Our target is a protein from Solobacterium that contains a phosphoribosyltransferase domain. The site is mostly helical, with exposed hydrophobic side chains bordered by charged ones.

Here is the target sequence: MCGLEKGDGDIIDILENDDPLCHTCRSSLKHVRFRMKFHGYKLYASYVYDDAFAKILVQYKECFDEALKTVFLYPFRWWFMIRFFGYTVCYLPSSKEKIAKRGFHHLEKMFSSLSLRQADLFEKVNDFDQKNRSVEERMRMADNIALKKDCVVPKKVLLVDDTITTGASLLGALRCLKDYDCKIVIYVVSVNHLWLKKPKIFEK

And here is our starting design, an 82-residue minibinder: MSEIVRRLLDKLRRLIDEFRQMLDEVIKQIRRRVEEARPGDGEEFEAFMEHILRQADRNIERIERVLRLLRREAIKDIRRRQ

Structure prediction before any mutation:
């Protein structure tokens, strides 16, 4: 951004949502309209997870720059707000250590630029805490993910994560929600090439 | 043309593309909700339509603001060529 003359406040205001990435960095991100069924649930993704995407994602997660919170999702904001009207964004947990180091949950900040409700339903449970839980409680857990005590599960859940590798974390969250009467759709910010080759089940 | 006018034209193109993406999804969602409607869904559908109309109004307002700025700045460019 360059300095602008007096009277440029209305121009700056209009252009304030300019892309914080330079042209080269933005061009290195590969956009897709990825759609599939994941264990019976609709799953969407917007980016290809490659080395270029990973570098920008790490920069956002580790260095946190207020300008970078809009980099990934704001270009698709209208799709989110129309397609997921009535949904609550429910992000997968980050470890307590990572949250303490950063001071925030990166998905919470990433989705804060959208006009959607958010809910923090999940927590990670370490192996020691897992062993102290009842058998019934452990049957509702996978990949050390559990519902927080006294949370209210929304009727429509948009379950979000930044990527999908094996899908174990997503499966863990889905199992936590299995006994609740809620509609679930999954969104991951990016998918790798292995997932891109899978058949797309729902279309149009 | 000035850099400001070029940037405003690029902004206008982006707003139009985004509005088209929104309307494409609106068409899909209206069709689906009407086809799958059940007795009692009228309130939810009305709320959805109100939401769409508010977003459309906001998009139109943003486009109009850019057009007004384009008029002002492009006129400056044209007059400076005298």
């Amino acid at each position: 951004m360059c300095g602008l003359e007096k009277g440029d406040g209305d121009i700056i205001d209009i252009l304030e949502n300019d892309d914080p990435l330079c042209h080269t960095c933005r061009s290195s991100l590969k956009h897709v309209r990825f759609r599939m069924k994941f264990h019976g649930y609709k799953l969407y993704a917007s980016y290809v997870y490659d080395d270029a995407f990973a570098k920008i994602l790490v920069q956002y997660k580790e260095c946190f720059d207020e300008a970078l919170k809009t980099v990934f999702l704001y270009p698709f904001r209208w799709w989110f707000m129309i397609r997921f009207f009535g949904y609550t964004v429910c992000y997968l947990p980050s470890s307590k250590e990572k949250i303490a180091k950063r001071g925030f949950h990166h998905l919470e900040k990433m989705f804060s630029s959208l006009s959607l409700r958010q809910a923090d339903l999940f927590e990670k449970v370490n192996d020691f805490d897992q062993k102290n839980r009842s058998v019934e409680e452990r049957m509702r857990m996978a990949d050390n993910i559990a519902l927080k005590k006294d949370c209210v599960v929304p009727k429509k859940v948009l379950l979000v994560d930044d990527t999908i590798t094996t899908g174990a974390s997503l499966l863990g969250a889905l199992r936590c929600l299995k006994d609740y009467d809620c509609k679930i759709v999954i969104y991951v910010v990016s998918v790798n090439h292995l997932w891109l080759k899978k058949p797309k089940i729902f279309e149009k | 043309m000035s850099e400001i006018v070029r940037r405003l034209l690029d902004k206008l193109r982006r707003l139009i593309d985004e509005f088209r993406q929104m309307l494409d999804e609106v068409i899909k969602q209206i069709r689906r909700r009407v086809e799958e409607a059940r007795p009692g869904d009228g309130e939810e559908f009305e709320a959805f339509m109100e939401h769409i109309l508010r977003q459309a109004d906001r998009n139109i307002e943003r486009i109009e603001r850019v057009l007004r700025l384009l008029r002002r700045e492009a006129i400056k460019d044209i007059r400076r060529r005298q």

Two binder helices lie across two target patches, one around Ile11, Ile14 and Leu15, the other around Trp78, Ile82 and Phe85. All structures and binding outcomes here come from computed predictions, with nothing measured. Each variant changes the binder's parent sequence, meaning the best design so far.

## Variant 1: positions 22 and 48

We begin with leucine in place of Met22 and isoleucine in place of Phe48, and predicted binding is weaker. Originally, the methionine rests on the target's Trp78 and Ile82, and the phenylalanine on its Ile82 and Phe85. The variant cannot be placed reliably, and we cannot apportion the loss between the changes.

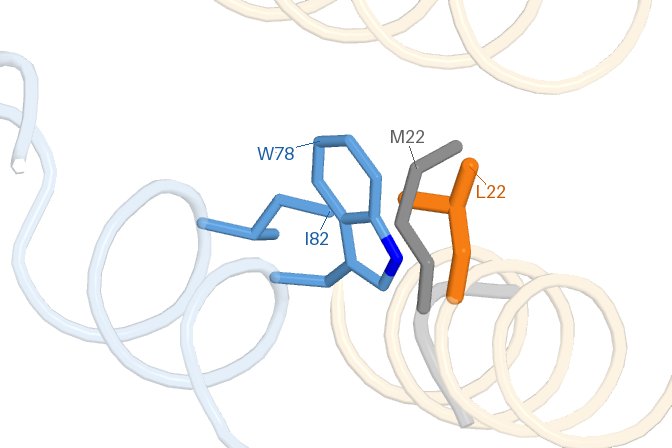
Leucine (orange) in place of Met22 (gray), with the target's Trp78 and Ile82 (blue). In every panel, a dashed line is a polar contact in that particular model; the description keeps to bonds found in a majority of the models.

## Variant 2: position 69

With valine in place of Leu69, the ranking is essentially unchanged. The smaller side chain keeps the target's Ile14 and trades Ile11 for Asp10, suggesting some latitude here. We keep leucine.

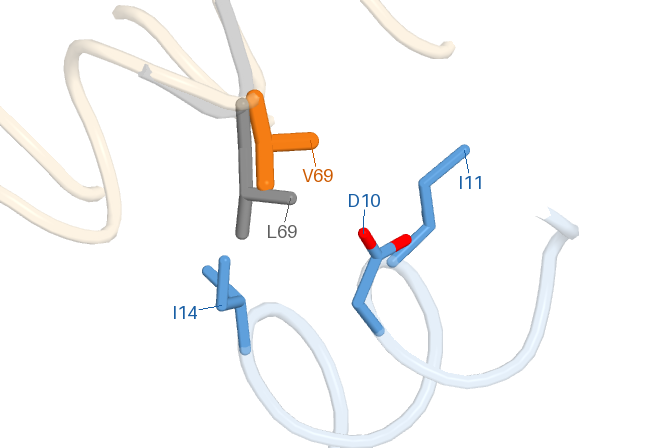
Valine in place of Leu69, with the target's Asp10, Ile11 and Ile14.

## Variant 3: position 7

Lysine in place of Arg7 leaves predicted binding about level. Both lean on the target's Leu15, but only arginine forms a salt bridge with its Asp18, so that bridge appears dispensable.

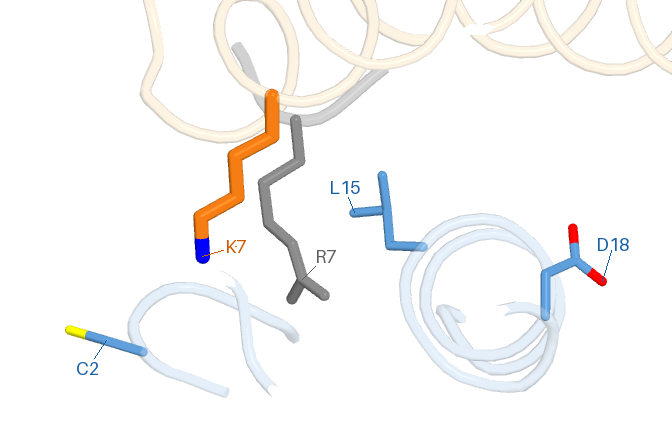
Lysine in place of Arg7, with the target's Leu15 and Asp18.

## Variant 4: positions 7 and 28

Now we pair lysine in place of Arg7 with glutamine in place of Lys28, and the design ranks much the same. Position 7 behaves as before. Glutamine removes a positive charge near the target's Arg33 and Arg35 and touches its Lys204, without evident benefit. The parent sequence stands.

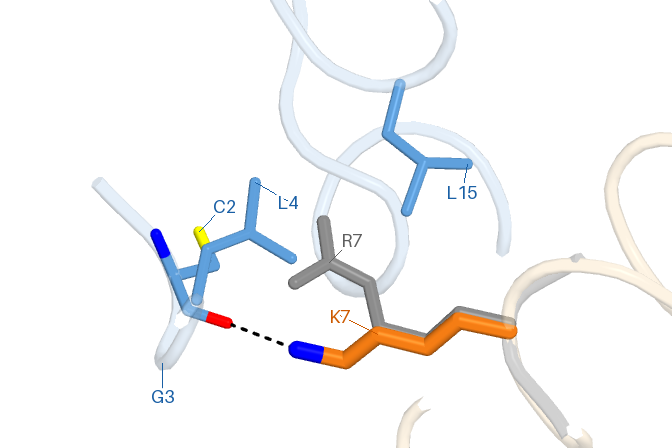
Lysine in place of Arg7, with the old binder overlaid on the new pose and the target's Cys2, Leu4 and Leu15 shown.

## Variant 5: position 48

Given glutamine in place of Phe48, the binder ranks lower. Its placement is too uncertain to read new contacts, but a polar amide is probably a poor substitute for a ring covering the target's Ile82 and Phe85.

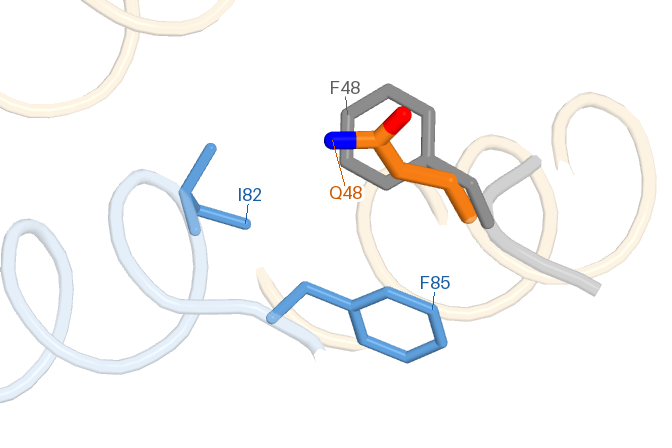
Glutamine in place of Phe48, with the target's Ile82 and Phe85.

## Variant 6: position 18

With aspartate in place of Glu18, predicted binding is far stronger. Glutamate offers a salt bridge to the target's Arg77. Aspartate keeps it, while also hydrogen bonding to and packing against the target's Trp78. Being one methylene shorter seems to let it engage both neighbours. We carry this change forward.

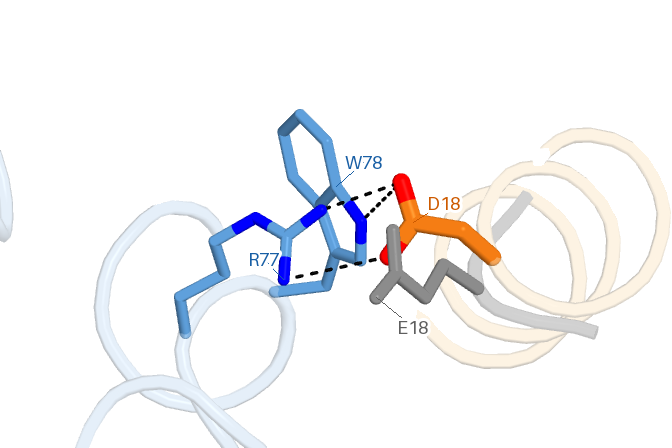
Aspartate in place of Glu18, with the target's Arg77 and Trp78.

## Variant 7: position 29

Next comes glutamate in place of Gln29, and the modelled interface improves. Both residues lie against the target's Ile82 and Arg83. A negative charge plausibly suits that arginine, although no salt bridge appears. The binder's Ile52 also gains contact with the target's Ile82. Glu29 joins the parent sequence.

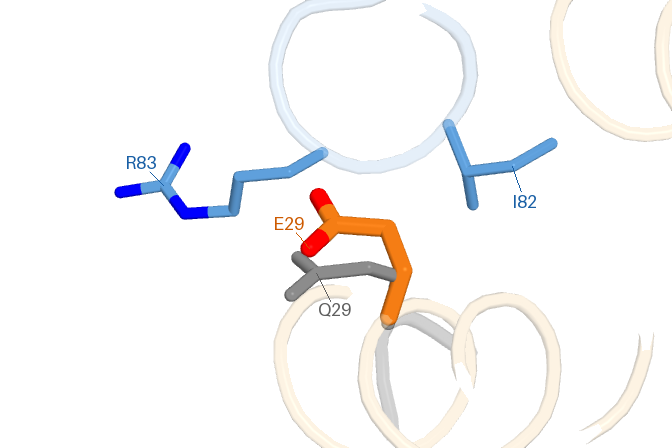
Glutamate in place of Gln29, with the target's Ile82 and Arg83.

## Variant 8: positions 21 and 33

A design with valine in place of Gln21 and tyrosine in place of Arg33 is predicted to bind more weakly. Valine firms up a marginal contact with the target's Trp78. Tyrosine, however, only grazes the target's Phe85, whose backbone accepts a hydrogen bond from the original arginine. That loss may outweigh the added packing.

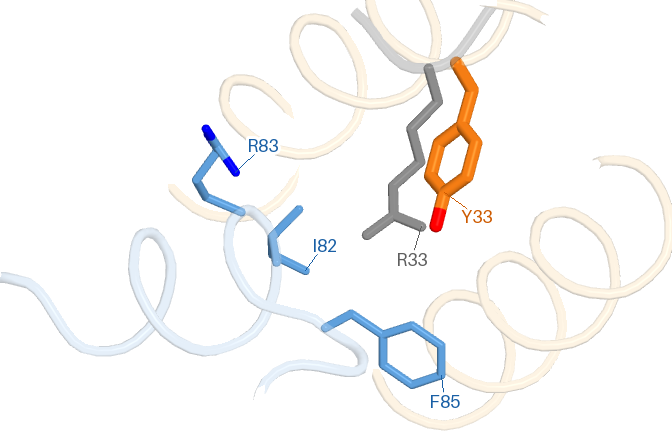
Tyrosine in place of the binder's Arg33, with the target's Ile82, Arg83 and Phe85.

## Variant 9: positions 22 and 32

With glutamine in place of Met22 and aspartate in place of Arg32, the modelled interface deteriorates sharply. Aspartate gives up the arginine's contact with the target's Arg83. Glutamine reaches the target's Trp78, as methionine does, and also Ile82, but the binder's Asp18 and Glu25 stop packing against Trp78. A polar group may unsettle this hydrophobic patch, though neither change is tested alone.

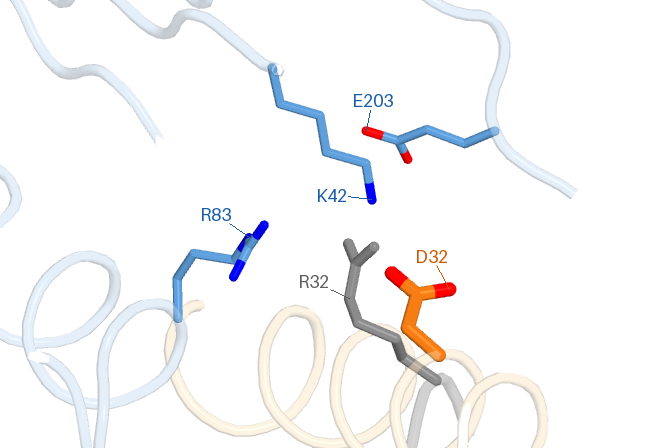
Aspartate in place of Arg32, with the target's Lys42, Arg83 and Glu203.

## Variant 10: position 18

Putting glutamate in place of the binder's Asp18 makes predicted binding far weaker. The bridge to the target's Arg77 survives, but the hydrogen bonds and packing with its Trp78 disappear. Since the charge is identical, length seems to be what matters.

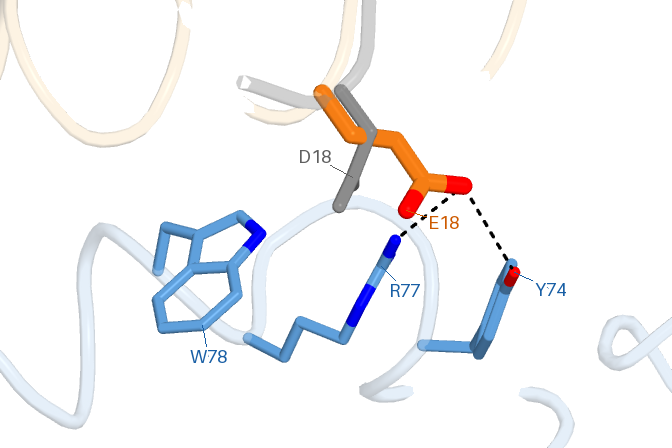
Glutamate in place of the binder's Asp18, with the target's Tyr74, Arg77 and Trp78.

## Variant 11: positions 25 and 47

Here we have aspartate in place of Glu25 and glutamate in place of Ala47, and the design ranks lower. The shorter acid keeps the target's Trp79 and Ile82 and adds a hydrogen bond to the Trp79 backbone, but loses Trp78. Glu47 hardly meets the target's Phe85, where alanine fits closely. Lost packing at either aromatic ring could be responsible.

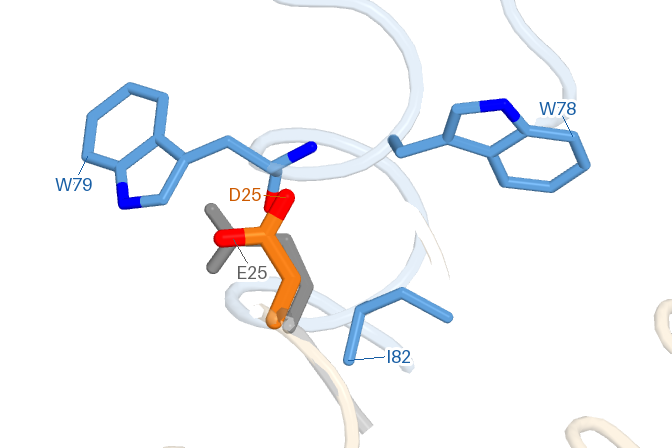
Aspartate in place of Glu25, with the target's Trp78, Trp79 and Ile82.

## Variant 12: positions 8 and 26

Tryptophan in place of Leu8, together with phenylalanine in place of Val26, weakens predicted binding. Position 8 shifts from the target's Leu15 to Ile11, and position 26 nearly loses the target's Ile82. The binder's Ile4 and Arg7 also lose their packing, so the added bulk may disturb how the helix sits.

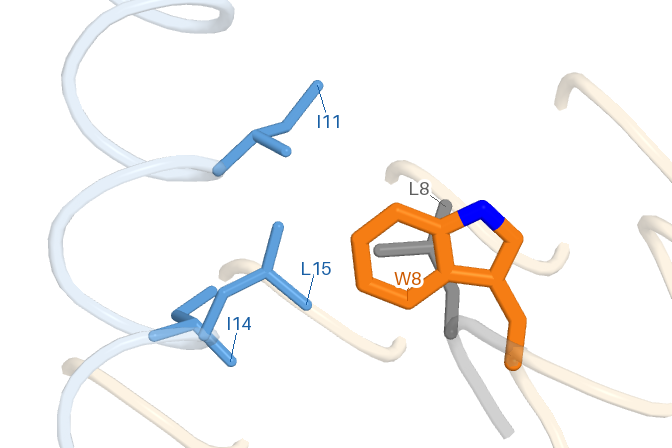
Tryptophan in place of Leu8, with the target's Ile11, Ile14 and Leu15.

## Variant 13: positions 26 and 55

With alanine in place of Val26 and leucine in place of Gln55, the design is predicted to bind more tightly. Alanine retains little of valine's contact with the target's Ile82. Leucine, though, spans the target's Trp78 and Ile82, where glutamine meets only Trp78. The binder's Met22 and Asn59 gain packing on this patch too. Better hydrophobic coverage is a likely reason, but the changes arrive together, and we carry both forward.

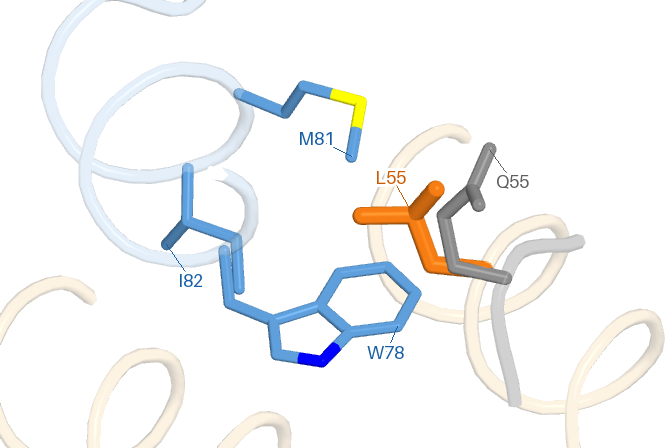
Leucine in place of Gln55, with the target's Trp78, Met81 and Ile82.

## Variant 14: position 58

Tyrosine in place of Arg58 makes little difference to the ranking. The ring settles against the target's Trp78, which arginine only brushes, while the binder's Asp18 loses a backbone hydrogen bond with that tryptophan. These effects may cancel, and arginine stays.

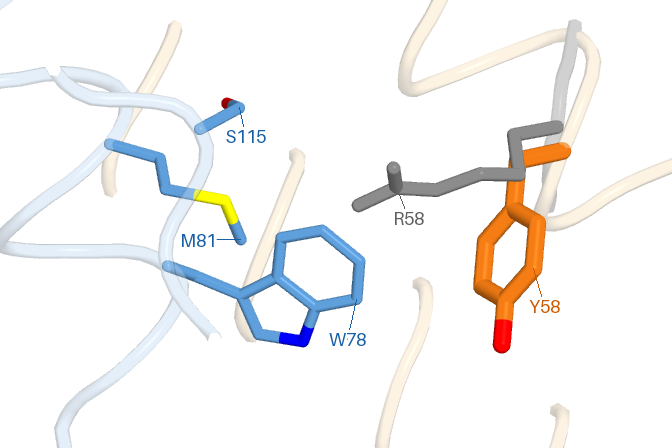
Tyrosine in place of Arg58, with the target's Trp78, Met81 and Ser115.

## Variant 15: positions 29 and 62

When we take serine in place of Glu29 and histidine in place of Arg62, the modelled interface deteriorates. Serine loses the target's Arg83 and scarcely reaches Ile82. Histidine finds no stable partner, whereas arginine forms a salt bridge with the target's Asp18. Either loss of reach and charge could matter.

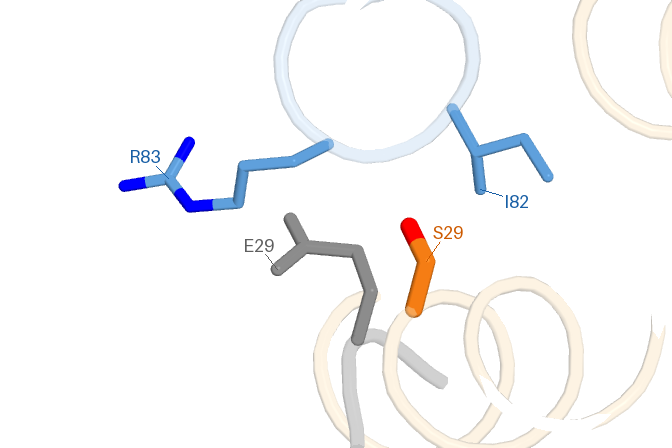
Serine in place of Glu29, with the target's Ile82 and Arg83.

## Variant 16: position 7

With tyrosine in place of Arg7, predicted binding holds roughly steady. Tyrosine keeps the target's Leu15 and adds a hydrogen bond to its Asp18, while nearby contacts are both gained and lost. The change is not retained.

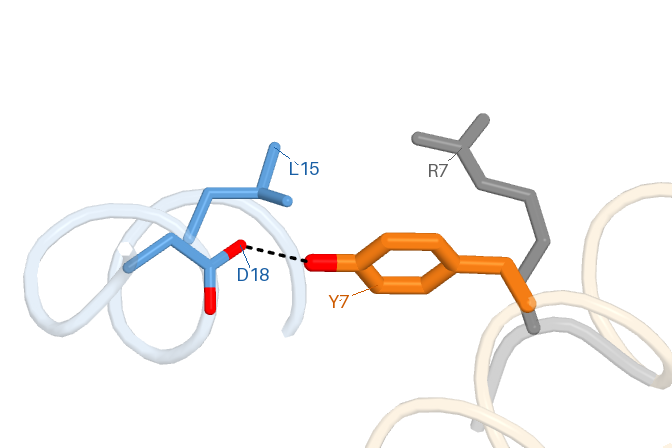
Tyrosine in place of Arg7, with the target's Leu15 and Asp18.

## What the predictions favor

The best design overall is variant 13, which ranks far higher than the start. It has aspartate in place of Glu18, alanine in place of Val26, glutamate in place of Gln29 and leucine in place of Gln55.

Here is its sequence: MSEIVRRLLDKLRRLIDDFRQMLDEAIKEIRRRVEEARPGDGEEFEAFMEHILRLADRNIERIERVLRLLRREAIKDIRRRQ

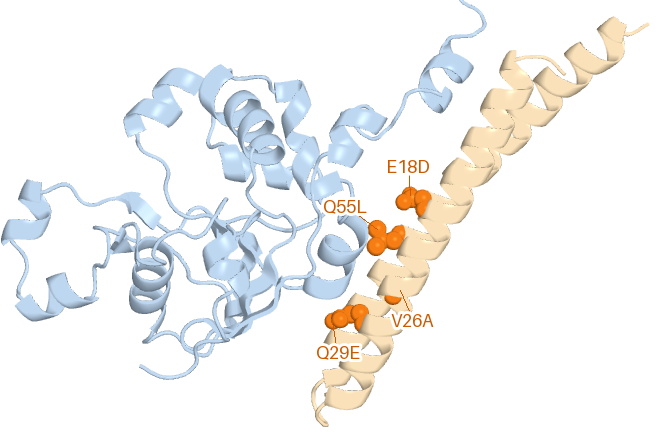
The whole final complex, with the target pale blue, the binder pale orange and side chains that differ from the start as orange spheres.

So what does this target want? Most clearly, the predictions favor aspartate at binder position 18, engaging the target's Arg77 and Trp78, and then glutamate at 29, beside its Arg83. They also favor hydrophobic cover for the target's Trp78, Ile82 and Phe85, supplied by the binder's Phe48 and probably Met22 and Leu55. Paired changes tentatively support keeping the binder's Glu25, Arg33 and Arg62, with small residues at 26 and 47.

Binder positions 7, 28, 58 and 69 tolerate the alternatives tried. The predictions argue against a longer acid at 18 and a polar amide at 48 and, less certainly, against a polar amide at 22 or bulky rings at 8 and 26.